The target is a PIN domain-containing protein from Candidatus Pacearchaeota.

Target sequence: MKKALLDSSFIITCVKQKIDFFEDLTMLGLRILIPQQVTAEIKKLSSRDENAKLTLKVLENEKESFERLNLEKYGKTTDKKIINFANENRDVLVATLDKDIKQKIENGKIVIRGKKKIEVV

Starting nanobody, numbered sequentially along the chain: QVQLVESGGGLVQAGGSLRLSCAASGSLSRILAVGWYRQAPGKERELVAAITRGGGTNYADSVKGRFTISRDNAKNTVYLQMNSLKPEDTAVYYCNFMSTSPSGGYYKVYDYWGKGTPVTVSS

Co-folded model of the target and the binder:
């Protein structure tokens, strides 16, 4: 079974654009993984970003629809944690809008095309 | 423990139809999605059709318009109606239940797989 690892930029943008990424990714047969560090990053942003604040509500409402994981040992920054985990787990798809992350991994990627389309590339 | 019982496979001529069934028994918690996958010899297992908890469906491009997934939530059963079958549809078909349950204050996602039912489409 293939897994999708989601970063903060992807999740917040999906919520902003009203994309139901839980439904869309689940319809593709993907297990959804959201790192604890990603949730913590969104929480930090929520003090000053209304889309981040809304995103926390979405994640709480859908807490039964994804698996949480801890990437603490994979690096110092959230980006490096994601990159190192992805490089050790080549069968995992990475859902991110971050150009630096995309350039530093060879994993399959999940992107947003137009305002309403999730696509695996 | 969860058991998946598949039925409905077999040998059929091109242009024919088959209906696959998969019934889940045992303790299943929240079902996120159910679906059918297939694996032809020498190929990776591929998603054929899925139906989510919310009723959304997804089909592989190669089967759109020919295959229909449905489920009976009361019976925890998923079906695949396969029409206009082609030799390229020859594979072992597997049902899958994707489920979530509480684990240590969080949730874990589990996959349950059937043993597979062979489908052979002769020309």
């Amino acid at each position: 079974m293939k897994k999708a690892l989601l970063d903060s930029s992807f999740i917040i943008t999906c919520v902003k654009q009203k994309i139901d990424f839980f439904e869309d990714l689940t319809m593709l047969g993907l297990r959804i993984l959201i790192p604890q560090q990603v949730t913590a990053e969104i929480k930090k942003l929520s003090s000053r970003d209304e889309n981040a604040k809304l995103t926390l509500k979405v994640l709480e409402n859908e807490k039964e629809s994804f698996e949480r994981l801890n990437l603490e040992k994979y690096g110092k920054t959230t980006d490096k944690k994601i990159i190192n985990f992805a490089n050790e787990n080549r069968d995992v798809l990475v859902a991110t809008l971050d150009k630096d992350i995309k350039q530093k991994i060879e994993n399959g990627k999940i992107v947003i095309r137009g305002k309403k389309k999730i696509e695996v590339v | 423990q969860v058991q998946l019982v598949e039925s409905g496979g077999g040998l059929v001529q091109a242009g024919g139809s088959l209906r696959l069934s998969c019934a889940a028994s045992g303790s299943l918690s929240r079902i996120l999605a159910v679906g059918w996958y297939r694996q032809a010899p020498g190929k990776e297992r591929e998603l054929v059709a899925a139906i989510t908890r919310g009723g959304g469906t997804n089909y592989a491009d190669s089967v759109k318009g020919r295959f229909t997934i449905s489920r009976d939530n009361a019976k925890n059963t998923v079906y695949l109606q396969m029409n206009s079958l082609k030799p390229e549809d020859t594979a072992v078909y597997y049902c899958n239940f994707m489920s979530t349950s509480p684990s240590g204050g969080y949730y874990k996602v589990y996959d349950y797989w059937g043993k597979g039912t062979p489908v052979t489409v002769s020309s």

All the structures and outcomes described here are computed predictions, and none has been checked by experiment.

## Mutant 1: positions 56 and 98

The short version for aspartate in place of Gly56 and glutamate in place of Met98: much worse predicted binding. The binder's Gly56, in CDR2, had made a backbone hydrogen bond to target Glu23, while Met98, in CDR3, lay against target Gly29 and Arg31. The mutant docked differently, its new acids pairing with target Lys80 and Lys73. An acid beside Glu23 may have been repelled from the original site. The starting nanobody remained the working design.

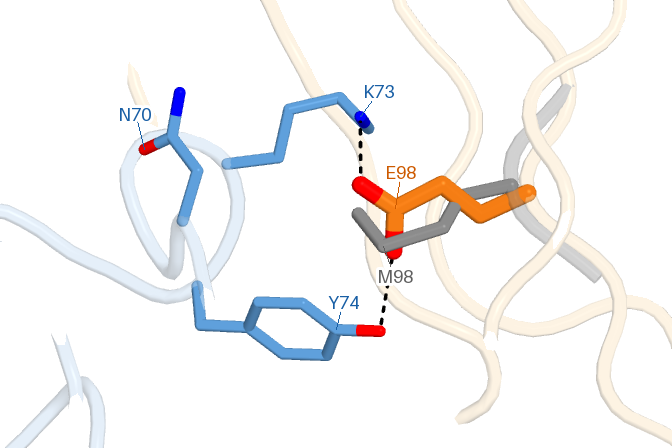
Glutamate in place of Met98 near target Asn70, Lys73 and Tyr74, with the old binder overlaid on the new pose (old side chain gray, new orange, target blue). Dashes in these pictures mark polar contacts in a single prediction; the discussion ignores those that don't recur across predictions.

## Mutant 2: positions 32 and 96

Judged against the working design, phenylalanine in place of Leu32 and arginine in place of Asn96 greatly diminished predicted binding. Leu32, in CDR1, had rested on target Ser65, and Asn96, in CDR3, only grazed target Met1. The mutant could not be placed reliably, so crowding by the larger side chains is only a guess.

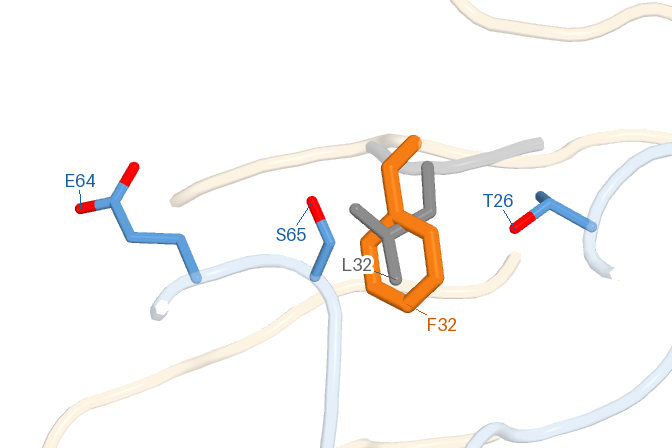
Phenylalanine in place of Leu32, overlaid on the earlier pose near target Thr26, Glu64 and Ser65.

## Mutant 3: positions 58 and 98

With arginine in place of Asn58 and tryptophan in place of Met98, predicted affinity stood far below the working design's. Arg58 hydrogen-bonded to the backbone of target Leu28, where Asn58 had bonded to Met27. The tryptophan spread across target Met1, Thr26, Gly29, Leu30 and Arg31. Despite some new polar bonds elsewhere, framework residues Tyr37 and Leu47 lost their hold on target Met1 and Leu28, suggesting that the added bulk pried that edge open.

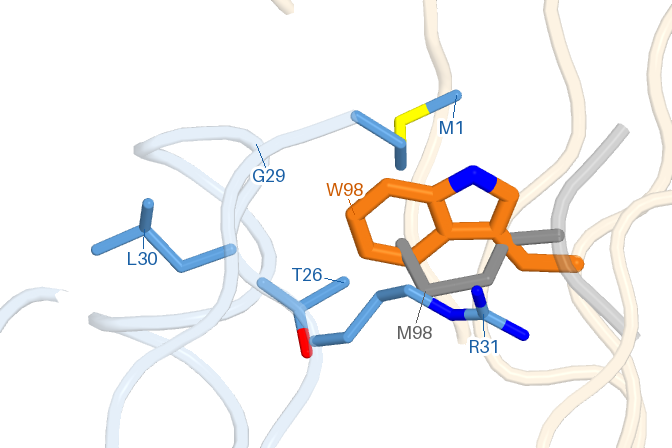
Tryptophan in place of Met98, with target Met1, Thr26, Gly29, Leu30 and Arg31.

## Mutant 4: positions 32 and 111

When aspartate in place of Leu32 and leucine in place of Asp111 were modeled, the complex was destabilized. Asp111, in CDR3, had touched target Met1 and formed a salt bridge with target Arg31, which leucine cannot do. The binder adopted another pose, with Leu111 making no lasting contact and Asp32 trading target Ser65 for a backbone hydrogen bond to Tyr74.

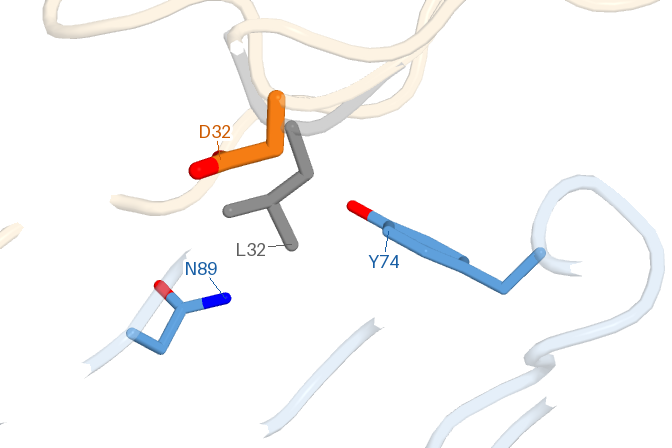
Aspartate in place of Leu32 near target Tyr74 and Asn89, with the old binder overlaid on the new pose.

## Mutant 5: positions 52 and 107

The model's verdict on valine in place of Thr52 and serine in place of Tyr107 was severely impaired binding. Thr52, in CDR2, had hydrogen-bonded to target Glu23 and nestled against Thr26 and Met27. Tyr107, in CDR3, had covered target Lys63 and Glu64, hydrogen-bonding to the latter. No dependable pose emerged, perhaps because valine lacks threonine's hydroxyl and serine lacks tyrosine's broad ring.

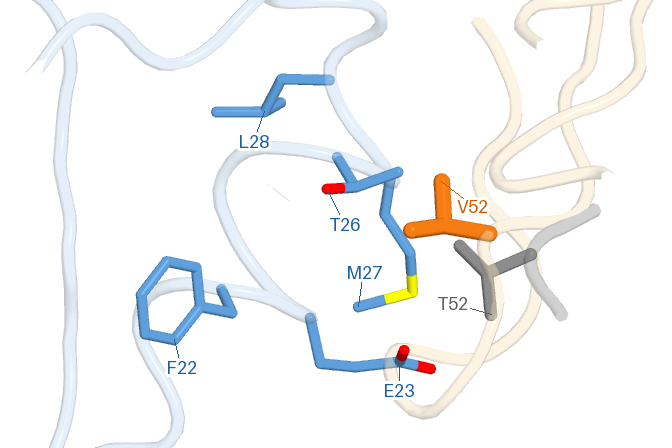
Valine in place of Thr52, overlaid on the earlier pose beside target Phe22, Glu23, Thr26, Met27 and Leu28.

## Mutant 6: positions 30 and 54

With tyrosine in place of Arg30 and phenylalanine in place of Gly54, the target was predicted to be bound far worse than by the working design. In CDR1, Tyr30 still lay against target Glu64, though without arginine's salt bridge. In CDR2, Phe54 pressed on target Glu23, which glycine had only brushed. These contacts do not readily explain so large a drop, although replacing a flexible glycine may have strained the loop.

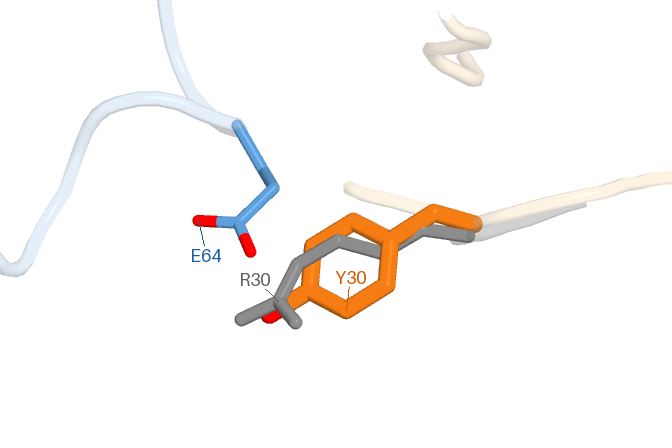
Tyrosine in place of Arg30, with target Glu64.

## Mutant 7: positions 52 and 107

For tyrosine in place of Thr52 and valine in place of Tyr107, the short version was that predicted binding was much weaker. The mutant's position on the target was uncertain. Tyrosine has a hydroxyl, but holds it much farther out than threonine, probably too far to bond with target Glu23 in the same way. Valine also removed the ring that had covered target Lys63 and Glu64.

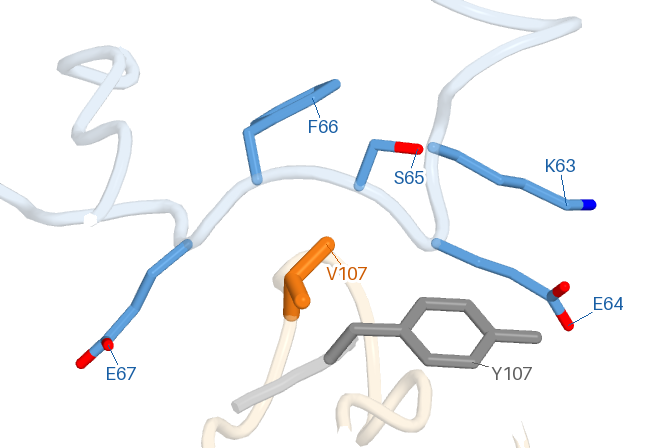
Valine in place of Tyr107, overlaid on the earlier pose near target Lys63, Glu64, Ser65, Phe66 and Glu67.

## Mutant 8: positions 30 and 106

Compared with the working design, tyrosine in place of Arg30 and proline in place of Tyr106 sharply reduced predicted binding. Tyr106, in CDR3, had lain against target Arg68 and hydrogen-bonded to it. The binder docked in a different way, with Pro106 merely skimming target Arg31 and Tyr30 finding no regular partner. Proline removes the aromatic ring and restricts the backbone, and either could have unsettled the loop.

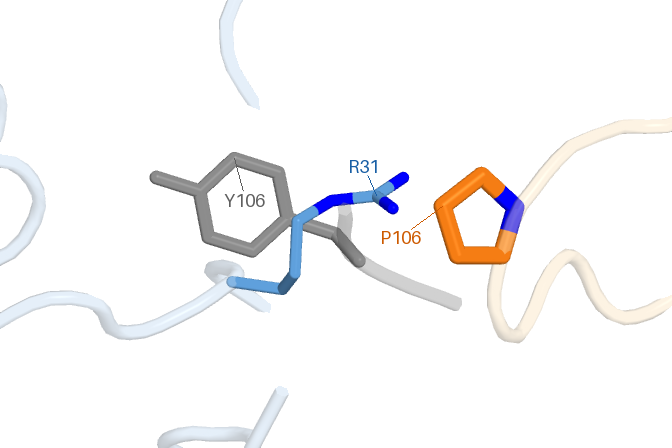
Proline in place of Tyr106 near target Arg31, with the old binder overlaid on the new pose.

## Mutant 9: positions 50 and 52

Modeled affinity with glutamate in place of Ala50 and glutamine in place of Thr52 fell far below the working design's. Ala50, in CDR2, had sat at the edge of target Met27, and Thr52 had fitted against Glu23, Thr26 and Met27. No trustworthy pose was found. Two longer side chains, one of them charged, may not have fitted this partly hydrophobic stretch of helix.

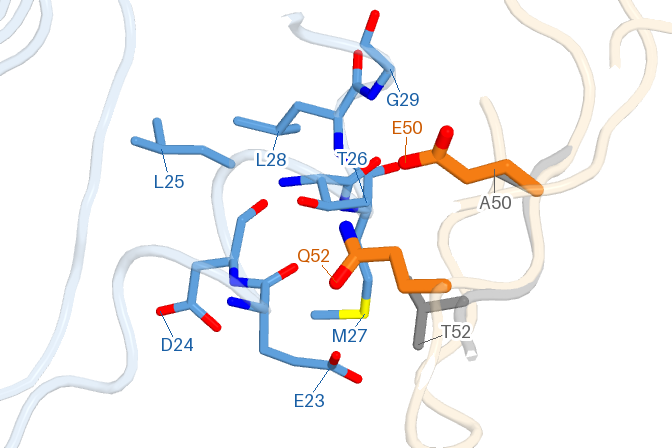
Glutamine in place of Thr52 and glutamate in place of Ala50, overlaid on the earlier pose along target Glu23 through Gly29.

## Mutant 10: positions 107 and 111

Modeling proline in place of Tyr107 and glycine in place of Asp111 gave a less stable complex. Pro107 still touched target Glu64 but not Lys63, and Gly111 gave up the salt bridge to target Arg31. The binder shifted, losing the contacts of Tyr37 with target Met1 and Met98 with target Arg31, along with Thr100's hydrogen bond to the target's Glu64 backbone. The replaced residues may have helped hold CDR3 in position.

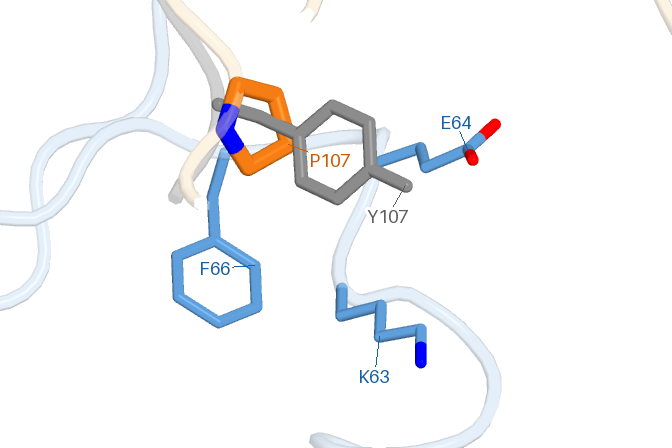
Proline in place of Tyr107, with target Lys63, Glu64 and Phe66.

## Mutant 11: positions 30 and 107

For glycine in place of Arg30 and methionine in place of Tyr107, the model returned badly impaired binding. Both original side chains had gripped target Glu64, and neither replacement kept a consistent contact. The pose moved, and the binder's Thr100 no longer rested on Glu64 either. Removing two supports from one target residue probably loosened this end of the interface.

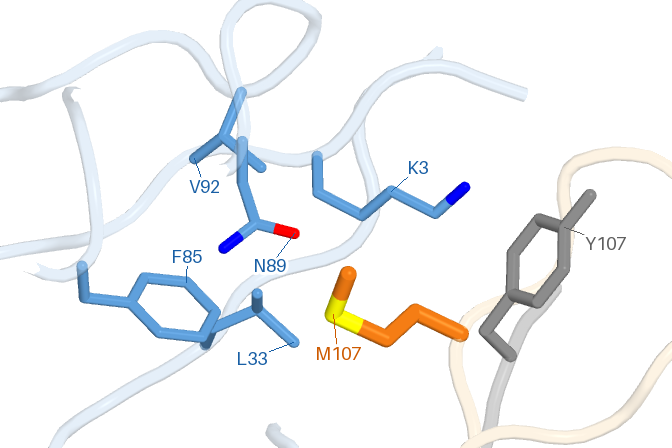
Methionine in place of Tyr107, with the old binder overlaid on the new pose and target Lys3, Leu33, Phe85, Asn89 and Val92 drawn.

## Mutant 12: positions 56 and 96

Given valine in place of Gly56 and tyrosine in place of Asn96, the binder was expected to hold the target far less well. Val56 reached target Met27 and Tyr96 reached target Met1. The backbone bond to target Glu23 passed from position 56 to Gly54, and Lys108 gained contact with target Glu67. However, Leu47 left target Leu28 and Asn58 lost its bond to the target's Met27 backbone, so the new bulk seems to have displaced existing contacts.

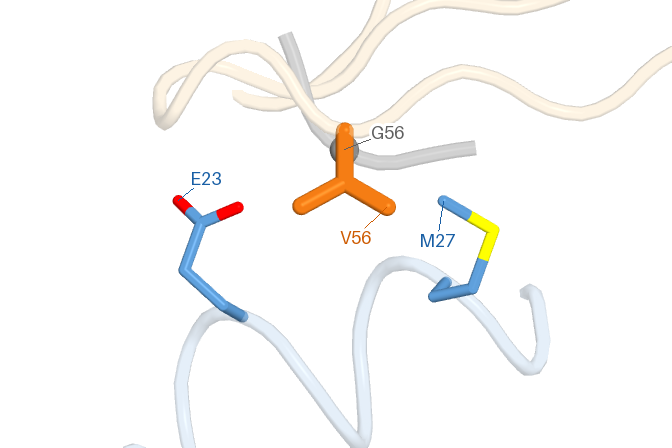
Valine in place of Gly56, with target Glu23 and Met27.

## Mutant 13: positions 106 and 107

In short, valine in place of Tyr106 and tryptophan in place of Tyr107 meant worse predicted binding. Trp107 still covered target Lys63 and Glu64, though without tyrosine's hydrogen bond, while Val106 lost touch with target Arg68. An aromatic ring suits the flat, charged end of arginine, so its removal is a plausible cause, but neither edit was tried alone.

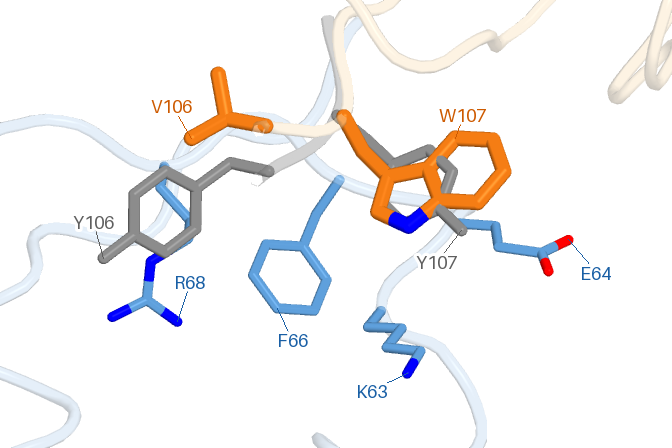
Tryptophan in place of Tyr107 and valine in place of Tyr106, with target Lys63, Glu64, Phe66 and Arg68.

## Mutant 14: positions 32 and 96

Set against the working design, phenylalanine in place of Leu32 and histidine in place of Asn96 greatly weakened predicted binding. As with mutant 2, there was no convincing pose. The shared phenylalanine might be too bulky beside target Ser65, but all the larger residues tried at position 96, near target Met1, also came with steep losses.

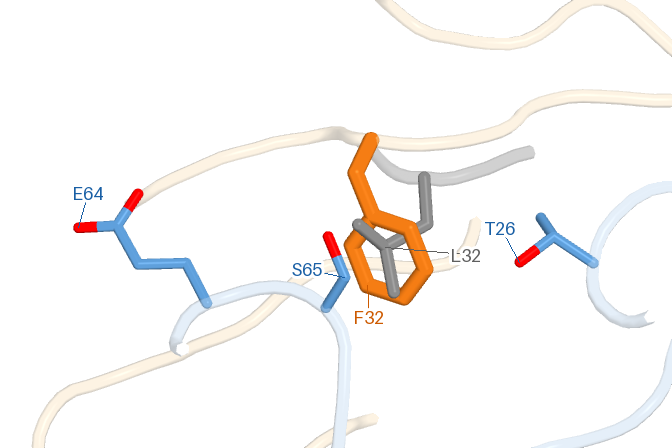
Phenylalanine in place of Leu32, with target Thr26, Glu64 and Ser65.

## Mutant 15: positions 58 and 108

Computed affinity with tyrosine in place of Asn58 and proline in place of Lys108 lay far below the working design's. The short amide of Asn58 had reached the backbone of target Met27, whereas Lys108 scarcely met target Glu67. The mutant's placement was unreliable. Tyrosine may have been too long for that hydrogen bond, or proline may have distorted CDR3.

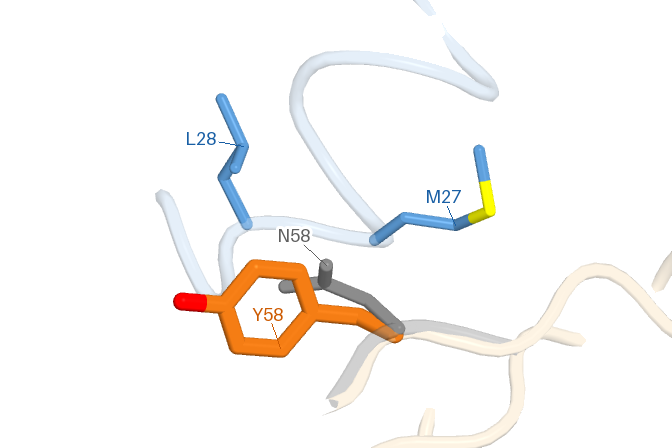
Tyrosine in place of Asn58, overlaid on the earlier pose near target Met27 and Leu28.

## Mutant 16: positions 52 and 57

When valine in place of Thr52 and serine in place of Thr57 were modeled, the complex was strongly destabilized. Again no pose could be trusted. Thr57 had only brushed target Met27, and serine is a mild substitute, so suspicion fell on position 52. Valine nearly matches threonine's shape, which suggests that the hydroxyl bonding to target Glu23 mattered. The working design was still the starting nanobody.

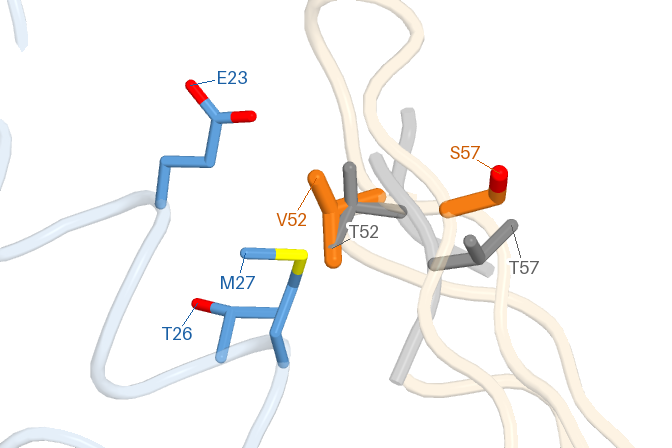
Valine in place of Thr52 and serine in place of Thr57, with target Glu23, Thr26 and Met27.

## Mutant 17: positions 30 and 100

The model's verdict on phenylalanine in place of Arg30 and serine in place of Thr100 was improved binding. Phe30 lay against target Glu64 without a salt bridge. Ser100, in CDR3, kept threonine's hydrogen bond to the Glu64 backbone but not its packing, and Tyr107 lost its hydrogen bond to the same target residue. The contacts alone do not explain the gain, though a smaller residue at 100 may have let the rings settle more comfortably. Both edits were carried into the working design.

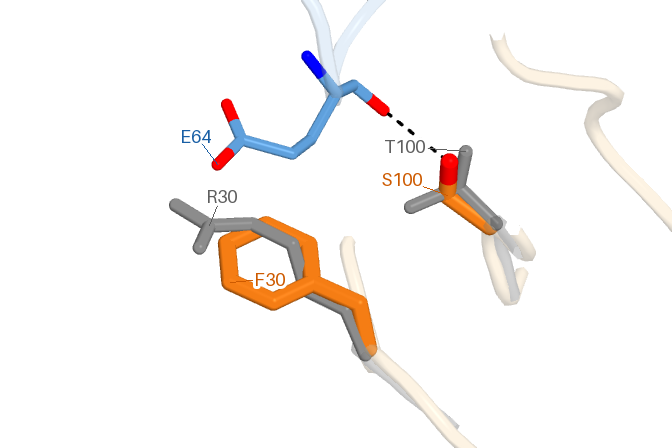
Serine in place of Thr100 and phenylalanine in place of Arg30, with target Glu64.

## Mutant 18: positions 101 and 109

With tyrosine in place of Ser101 and isoleucine in place of Val109, the target was predicted to be bound better than by the working design. Of these CDR3 positions, 101 made no lasting target contact before or after. Ile109 kept valine's packing against target Arg31 and Glu67 and its backbone hydrogen bond to Arg31, lost the one to Glu67, and newly reached target Phe66. The extra carbon plausibly filled a gap, though Tyr101 could have helped indirectly. Both edits were kept.

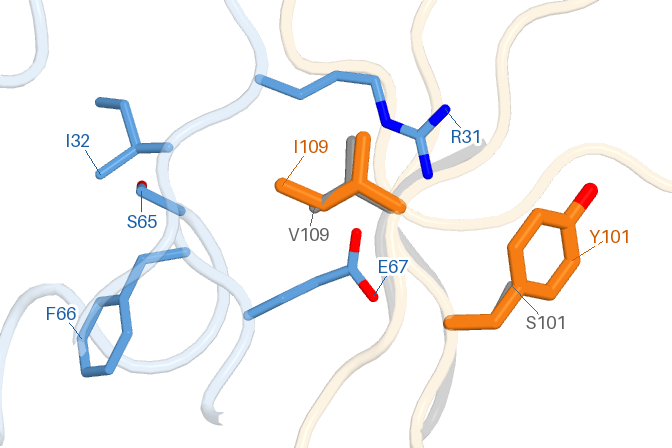
Isoleucine in place of Val109 and tyrosine in place of Ser101, with target Arg31, Ile32, Ser65, Phe66 and Glu67.

## What the predictions favor

Mutant 18 was the best design, combining Phe30, Ser100, Tyr101 and Ile109. Its interface was modeled with confidence, and its predicted binding was far better than the starting nanobody's.

Final sequence: QVQLVESGGGLVQAGGSLRLSCAASGSLSFILAVGWYRQAPGKERELVAAITRGGGTNYADSVKGRFTISRDNAKNTVYLQMNSLKPEDTAVYYCNFMSSYPSGGYYKIYDYWGKGTPVTVSS

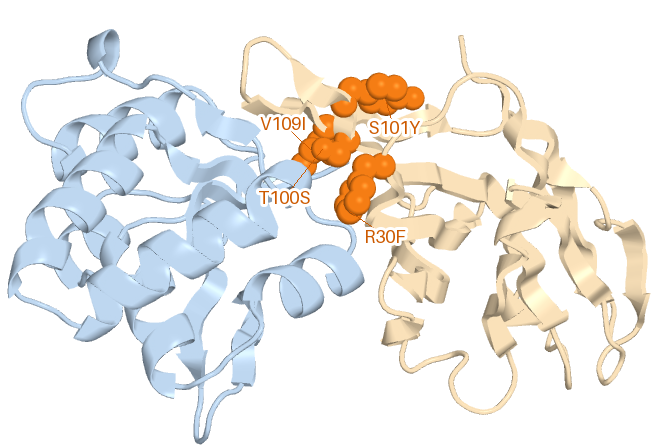
The whole final complex, with the target pale blue, the binder pale orange and side chains that differ from the start as orange spheres.

Because edits came in pairs, single-position preferences remain inferences. Along the target helix bearing Glu23, Thr26 and Met27, the predictions favor compact polar side chains on the binder, Thr52 and Asn58, with small neighbors at 50, 54 and 56. Beside them, the binder's Leu47 covered target Leu28, Met98 lay on target Gly29, and Tyr37 and Trp113 met target Met1.

Around target Lys63 to Arg68, the predictions favor aromatic rings at binder positions 30, 106 and 107, leucine at 32, a small hydroxyl at 100 and a branched hydrophobic residue at 109. Target Glu64 did not need a salt bridge, whereas both mutants that removed the one between binder Asp111 and target Arg31 fared worse.

The changes to avoid are replacing Thr52, adding bulk or acids in CDR2, enlarging positions 96 and 98, and swapping the tyrosines at 106 and 107 for proline or small residues. New contacts brought no predicted benefit when the binder lost its original seating to make them.